# Mutants of a minibinder against hydroxymyristoyl-ACP dehydratase

The target was hydroxymyristoyl-ACP dehydratase from Bacteroidota.

Target sequence: MKIRENFLLSGESLYRFLPHRPPVFLVDRYYGRDQEASYTGYIPETGSLFCPDDVFLEEGLIEHMAQSVALAAGVENVERGNGIVPGYIGSVSSLTIHGIIGAGDSLYTAISEIHKFPSFSVILAKTFIRGIMIAQGELMVVRFNEAGA

Starting binder: MIIFKGKGAYKEAEEYLRKALKILRELRKKYGLRASDIFLSALFMPDGDVAVTLNLKPPKEVLKELAEELREKDDETAQKVAEQIEEKAKKL

The predicted pose of the binder on its target:
């Protein structure tokens, strides 16, 4: 997978695509999408809720991956003239982390929808630092107010 | 799910999260669990409300939908996997 160098959206410009706000707003860049995935970024800040001792926690990484899904879906919804559909993490079926993620590390995350079901999707997330994959997870993301819920 | 509503919801939710995240980290360490087994998610919304969700292994309803999809496949292996999912959901 080639890492994109230029982002399309960043910072507060992301607010139009997802409802999340500080202090739990764990995406700061959107690099776009292709046929394989959507791509996001985040730099953990020391002392934040999910980075209390310069180490970015597993639960923070899960939240970052979930918010990356929301961001990617939000961009697509806005492009189609649709409203934002809220969702939440139903579960994490697997999560592998190959090293310590520190405050200041620049995360680059690829989000792929593996399966779509009526009320949830299974998402594959891969997170890289400096081009090296440091984590991979499968997330089950539930859509709020889906038909047939 | 806990909903913090109204004026000061952001502050109340942040204080709750700071404490609850520590409690869950200690709980996971004590019982040999990972963040993927039990974790908190939070949505701090533009209207000033905050939703905090405790996440556990998949809800029974989600397991049922997965099994139903696999049951619809004309595939013997998918049918067997669906049966395994249904058995697990029954125990929840």
């Amino acid at each position: 997978m080639k890492i994109r160098e230029n982002f399309l959206l960043s910072g507060e410009s992301l607010y139009r695509f997802l409802p999340h706000r500080p202090p739990v707003f764990l995406v700061d860049r959107y690099y776009g999408r292709d046929q394989e995935a959507s791509y996001t970024g985040y730099i953990p800040e020391t002392g934040s809720l999910f980075c209390p001792d310069d180490v970015f926690l597993e639960e923070g990484l899960i939240e970052h991956m979930a918010q990356s899904v929301a961001l990617a879906a939000g961009v697509e919804n806005v492009e189609r003239g649709n409203g934002i559909v809220p969702g939440y993490i139903g579960s994490v079926s697997s999560l592998t982390i190959h090293g310590i993620i520190g405050a200041g590390d620049s995360l680059y995350t690829a989000i792929s929808e593996i399966h779509k079901f009526p009320s949830f999707s299974v998402i594959l997330a891969k997170t890289f630092i400096r081009g090296i994959m440091i984590a991979q997870g499968e997330l089950m993301v539930v859509r709020f107010n889906e038909a047939g819920a | 799910m806990i909903i913090f509503k109204g004026k000061g919801a952001y502050k109340e939710a942040e204080e709750y999260l700071r404490k609850a995240l520590k409690i869950l980290r200690e709980l996971r360490k004590k019982y040999g669990l990972r963040a993927s087994d039990i974790f908190l998610s939070a949505l701090f919304m533009p209207d000033g409300d905050v939703a905090v969700t405790l996440n556990l292994k998949p809800p029974k309803e989600v397991l049922k939908e997965l099994a139903e999809e696999l049951r619809e496949k004309d595939d013997e292996t998918a049918q067997k996997v669906a049966e395994q999912i249904e058995e697990k959901a029954k125990k929840l």

All structures and outcomes below were predicted computationally, and none was measured.

## The binder's second strand and flanking helices

The first mutant changed binder alanine 42 to asparagine and valine 62 to isoleucine, and its predicted affinity was far lower than that of the starting design. Ala42, on the second strand, had rested against target Val24. Asn42 only grazed that area and the binder shifted, perhaps for lack of room. In the second helix, Ile62 lost the contact with target Phe120.

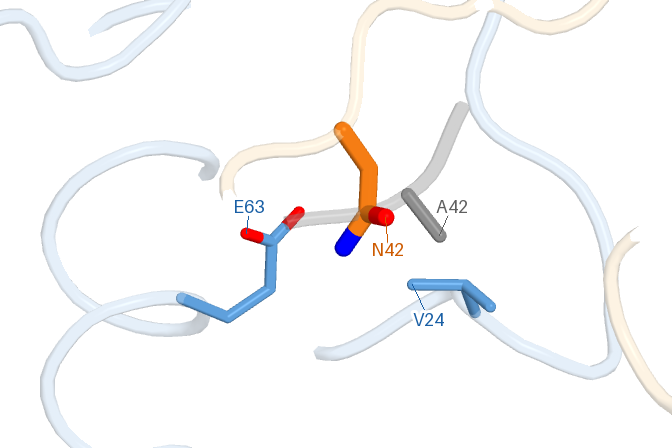
Alanine 42 to asparagine near target Val24 and Glu63, with the old side chain gray, the new one orange and target residues blue. The close-ups each come from a single predicted structure, whose polar contacts are dashed; the text counts only contacts that most of the models share.

Mutating phenylalanine 44 to tyrosine and glutamate 65 to methionine had a strongly negative predicted effect. Tyr44 preserved the backbone hydrogen bond to target Arg21 and the packing against Arg21, Pro23 and Val24, whereas Met65 lost the hydrogen bonds to target Ser119. Either that loss or the added hydroxyl could have been responsible.

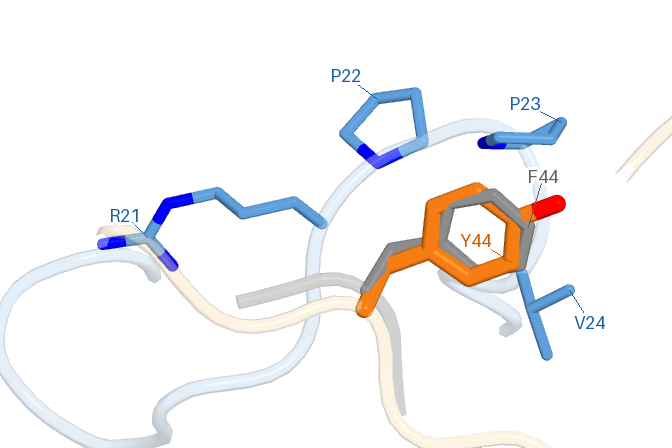
Phenylalanine 44 to tyrosine beside target Arg21, Pro22, Pro23 and Val24.

Valine 62 to phenylalanine with leucine 66 to isoleucine left predicted affinity about the same. Their respective contacts with target Phe120 and Phe117 disappeared, suggesting that this packing contributed little. The starting design remained the current lead.

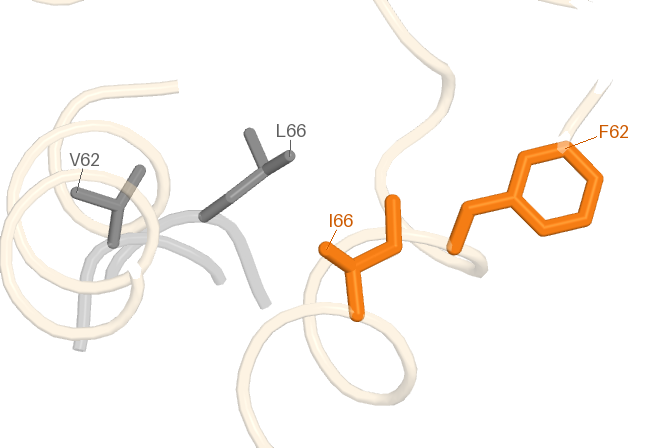
Valine 62 to phenylalanine and leucine 66 to isoleucine, with the old binder overlaid on the new pose.

A mutant combining tyrosine 10 to arginine, arginine 18 to lysine and leucine 43 to isoleucine was far inferior by the score. In the first helix, Arg10 hydrogen-bonded to the backbone of target Pro22, and Lys18 still met target Leu49. On the strand, Ile43 kept target His20 but lost Pro19, and the salt bridge from binder Arg25 to target Glu59 also broke. No single mutation could be blamed.

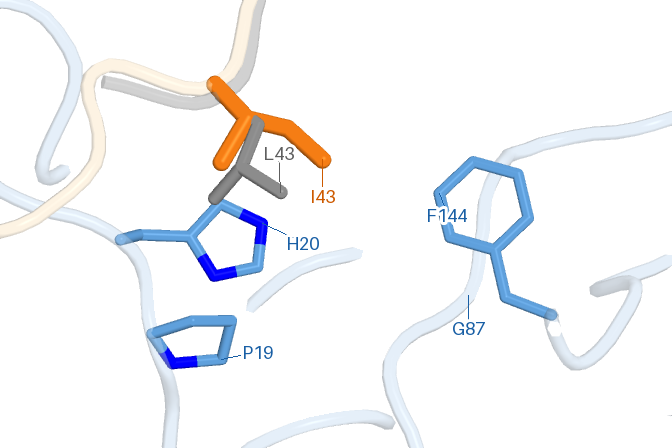
Leucine 43 to isoleucine with target Pro19, His20, Gly87 and Phe144.

## The region around target residues 89 to 95

Serine 41 to leucine, asparagine 55 to tyrosine and lysine 57 to glutamine together gave higher predicted affinity. Leu41 traded a hydrogen bond to target Glu63 for packing against Glu63, Ala66 and Ile89. Positions 55 and 57 had scarcely reached the target. Now Tyr55, on the third strand, lay against target Ile89 and Gly90 and hydrogen-bonded to the Ile89 backbone, while the loop residue Gln57 bonded to the backbone of target Val92. Both nonpolar burial and backbone recognition may have helped. This mutant became the current lead.

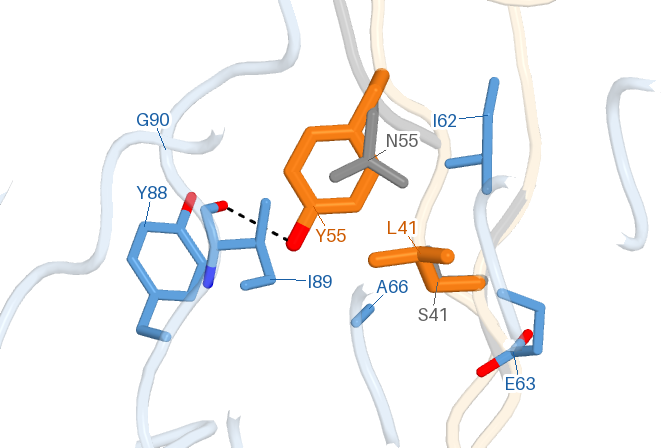
Serine 41 to leucine and asparagine 55 to tyrosine among target Glu63, Ala66, Ile89 and Gly90.

The predicted effect of serine 36 to alanine with valine 52 to isoleucine was positive. Loop residue 36 touched target Leu95 before and after, and strand residue 52 had no stable target contact, so the contacts did not explain the gain. Both mutations were carried forward.

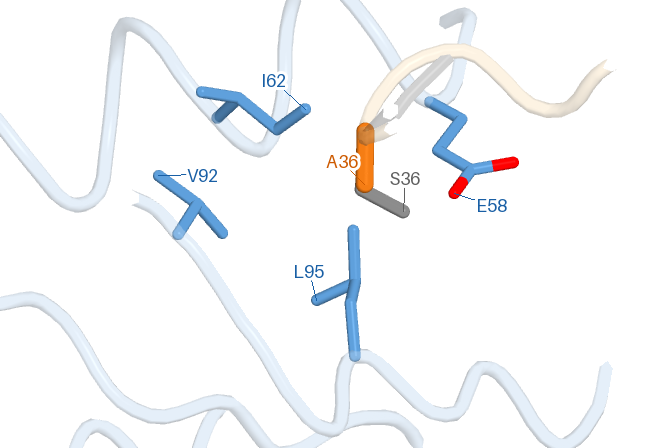
Serine 36 to alanine near target Glu58, Ile62, Val92 and Leu95.

Changing proline 58 to leucine was expected to enhance affinity. Neither residue steadily touched the target in this background. Removing proline's backbone restraint may have let the loop settle differently, although no new contact supported this idea. Leu58 joined the current lead.

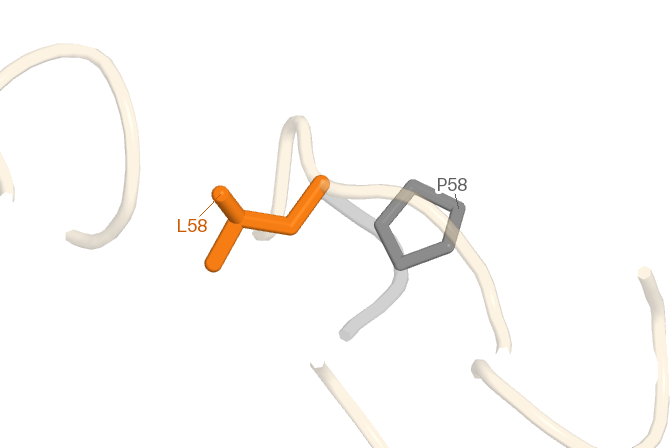
Proline 58 to leucine, with no target residue near enough to be drawn.

## The target loops around Val24 and Phe50

With leucine 21 to tyrosine and proline 46 to histidine, predicted affinity was much lower than the current lead's. In the first helix, Tyr21 retained target Phe50 and reached Glu59, but His46 lost proline's packing against target Pro19 and Arg21. The binder moved, and its Leu41 left target Glu63 and Ala66. Either mutation might have displaced it.

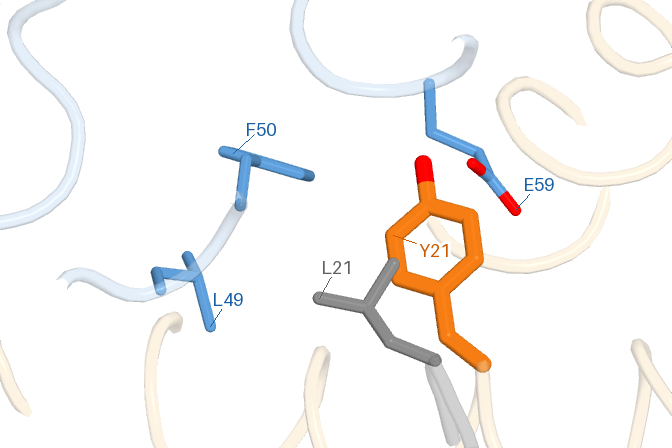
Leucine 21 to tyrosine beside target Leu49, Phe50 and Glu59.

Alanine 36 to serine, alanine 42 to isoleucine and tyrosine 55 to histidine made a mutant that was markedly inferior by the score. Ser36 still touched target Leu95. Ile42 lay against target Val24 and Glu63 but lost the hydrogen bond from its backbone to Glu63, and His55 only brushed target Ile89 and Gly90. Binder Leu43 also came away from target Pro19 and His20, consistent with crowding along the strand.

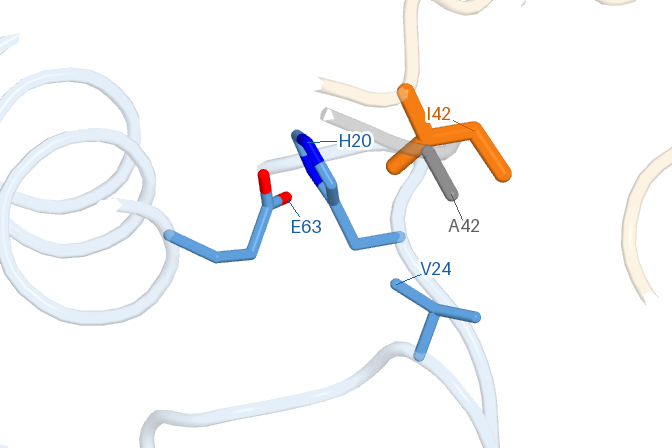
Alanine 42 to isoleucine with target His20, Val24 and Glu63.

On its own, alanine 42 to glutamine was expected to reduce affinity greatly. Gln42 hardly met target Val24 and lost the backbone hydrogen bond to target Glu63, while neighboring binder Leu41 lost Glu63 and Ala66. Every larger residue tried here, polar or not, accompanied a steep decline, suggesting that alanine's small size let the strand sit close to the target.

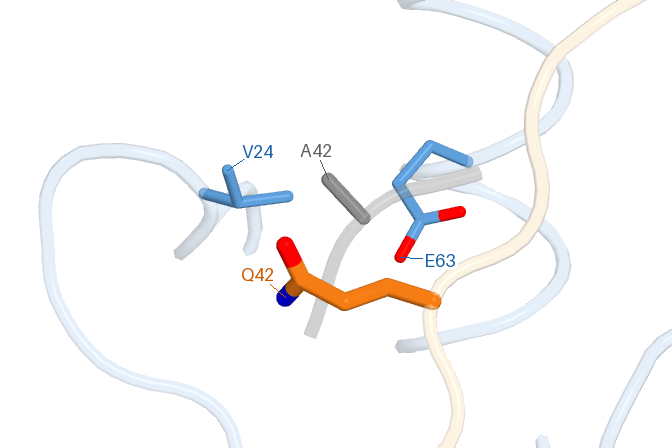
Alanine 42 to glutamine near target Val24 and Glu63.

Leucine 21 to isoleucine plus arginine 28 to lysine had no clear predicted effect. Ile21 maintained the hydrophobic contact with target Phe50, and Lys28 maintained the salt bridge to target Glu59. Similar chemistry apparently sufficed at these helix positions, and the current lead was kept.

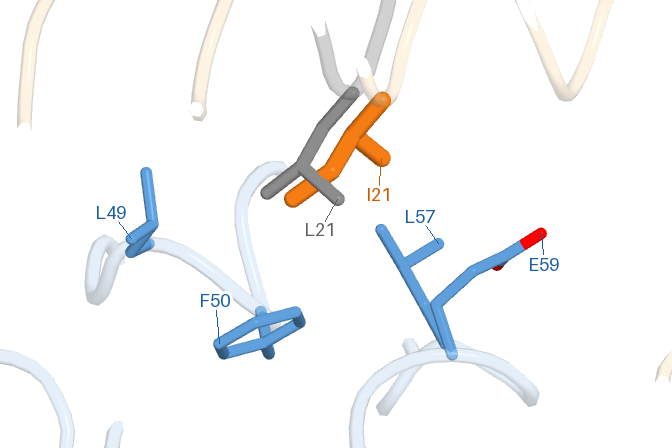
Leucine 21 to isoleucine among target Leu49, Phe50, Leu57 and Glu59.

The single mutation of leucine 43 to tyrosine lowered predicted affinity. Both side chains lay against target Pro19 and His20, so the contacts offered no explanation. The rigid aromatic ring may have fitted this loop less well.

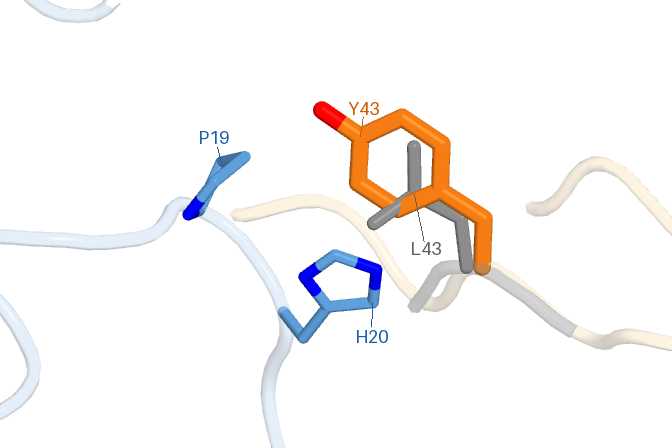
Leucine 43 to tyrosine beside target Pro19 and His20.

## The binder's first helix and adjoining sheet

A mutant carrying glutamate 14 to tyrosine, arginine 18 to phenylalanine and phenylalanine 39 to methionine was comparable to the current lead by the score. The new aromatic residues kept the old partners, target Pro23 and Leu49 for Tyr14 and Leu49 for Phe18. On the second strand, Met39 held target Ile62 and exchanged Val92 for Glu59. Binder Leu41 lost some packing while the first helix gained contacts with target Leu49, so opposing effects may have canceled.

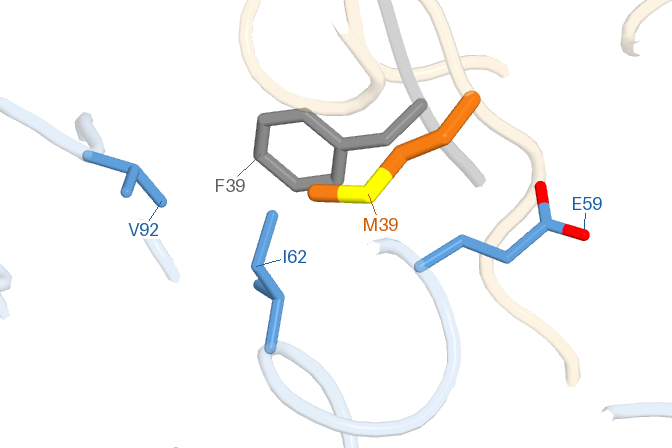
Phenylalanine 39 to methionine near target Glu59, Ile62 and Val92.

Predicted affinity was essentially unchanged by isoleucine 23 to phenylalanine, arginine 28 to lysine and glutamine 84 to glutamate. Helix positions 23 and 84 made no lasting target contact in either form. Lys28 again paired with target Glu59, and the loss of binder Arg25's salt bridge to that residue carried no evident net cost.

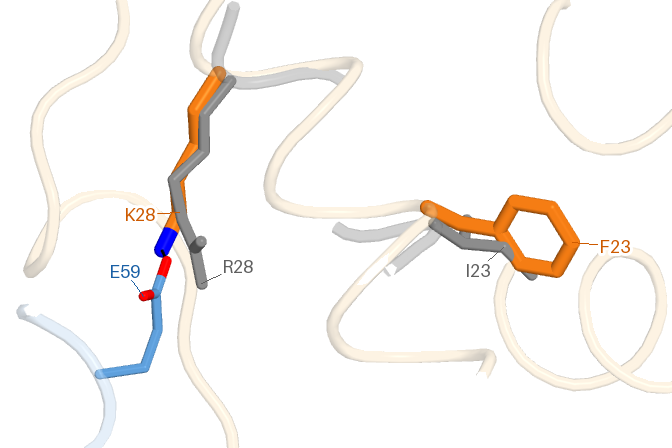
Arginine 28 to lysine and isoleucine 23 to phenylalanine, with target Glu59.

Leucine 43 to methionine was neutral in its predicted effect. Met43 preserved the packing against target Pro19 and His20. Its flexible nonpolar chain probably mimicked leucine more readily than tyrosine or beta-branched isoleucine could.

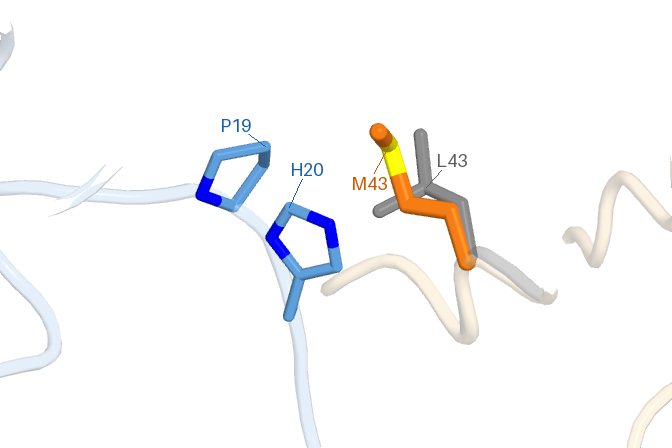
Leucine 43 to methionine beside target Pro19 and His20.

Mutating glutamate 14 to isoleucine and methionine 45 to glutamine was not expected to alter affinity appreciably. Ile14 kept target Pro23 but lost Leu49, and strand residue 45 still only skimmed target Pro19 and Arg21. The negative charge at position 14 therefore seemed dispensable.

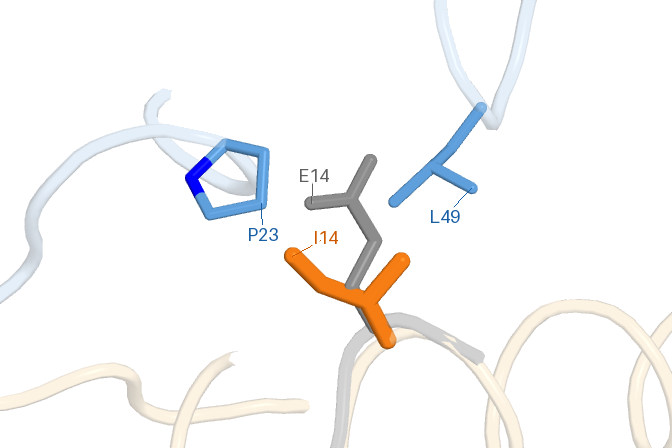
Glutamate 14 to isoleucine near target Pro23 and Leu49.

Tyrosine 55 to glutamine gave a mutant about level with the current lead by the score. Gln55 gave up the ring's packing against target Ile89 and Gly90 but retained the hydrogen bond to the Ile89 backbone. That bond may have mattered more than aromatic bulk, and it had been absent from the mutant containing His55.

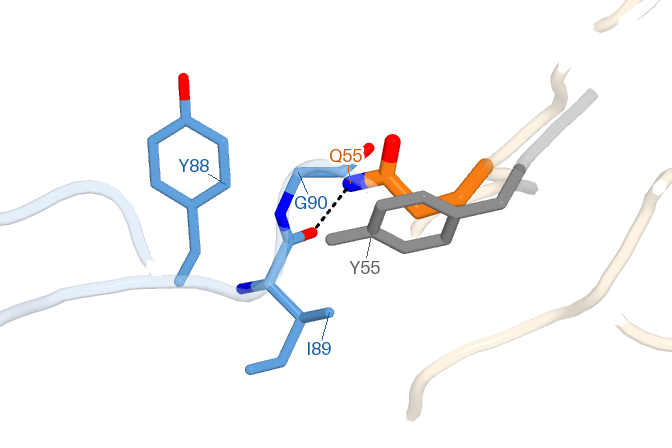
Tyrosine 55 to glutamine alongside target Tyr88, Ile89 and Gly90.

For tyrosine 10 to glutamate with phenylalanine 39 to isoleucine, the predicted effect was large and negative. Glu10 lost tyrosine's glancing contact with target Arg21, Pro22 and Pro23. Ile39 kept target Ile62 and exchanged Val92 for Glu59, and binder Leu41 lost target Glu63 and Ala66. The neutral mutant containing Met39 had shown the same changes at positions 39 and 41, so these contacts alone did not explain the decline. Isoleucine's shape or the change at position 10 may have contributed.

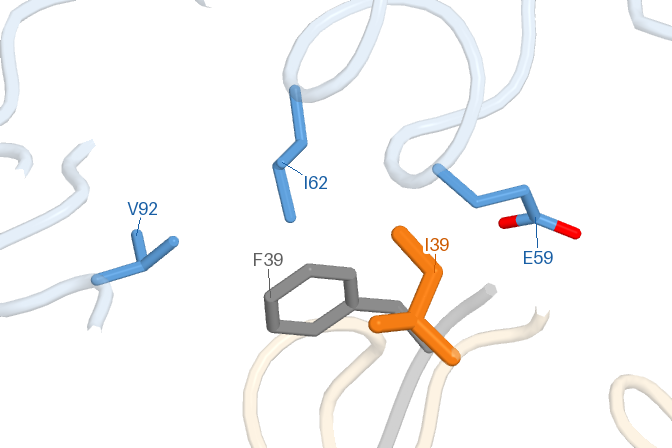
Phenylalanine 39 to isoleucine near target Glu59, Ile62 and Val92.

## The whole interface

The best design carried Ala36, Leu41, Ile52, Tyr55, Gln57 and Leu58. It was far superior to the starting binder by the score, and its interface was predicted with confidence.

Final binder: MIIFKGKGAYKEAEEYLRKALKILRELRKKYGLRAADIFLLALFMPDGDVAITLYLQLPKEVLKELAEELREKDDETAQKVAEQIEEKAKKL

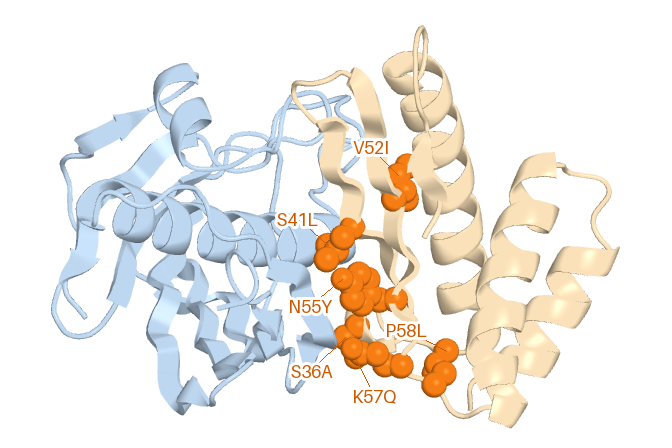
The final complex, with the target pale blue, the binder pale orange and side chains that differ from the start as orange spheres.

The predictions favored a closely seated second strand. Binder Phe39 covered target Ile62 and Val92, and Leu41 met target Ile62, Glu63, Ala66 and Ile89. Position 42 called for a small alanine against target Val24, with its backbone bonded to target Glu63. Leucine or methionine at 43, together with Phe44 and Pro46, engaged the target loop from Pro19 to Val24.

Around this strand, the favored designs offered hydrogen bonds to the target backbone, from tyrosine or glutamine at 55 and glutamine at 57. Their first helix presented an aliphatic residue at 21 to target Phe50 and positive charge at 25 and 28 to target Glu59, while positions 14 and 18 were tolerant. Leu58 and the pair Ala36 and Ile52 were favored for reasons the contacts did not reveal.

The predictions argued most directly against enlarging position 42 or placing tyrosine at 43. Tyr44 with Met65, Tyr21 with His46, Glu10 with Ile39, and Arg10 with Lys18 and Ile43 were strongly disfavored as combinations, though their individual effects remained unresolved.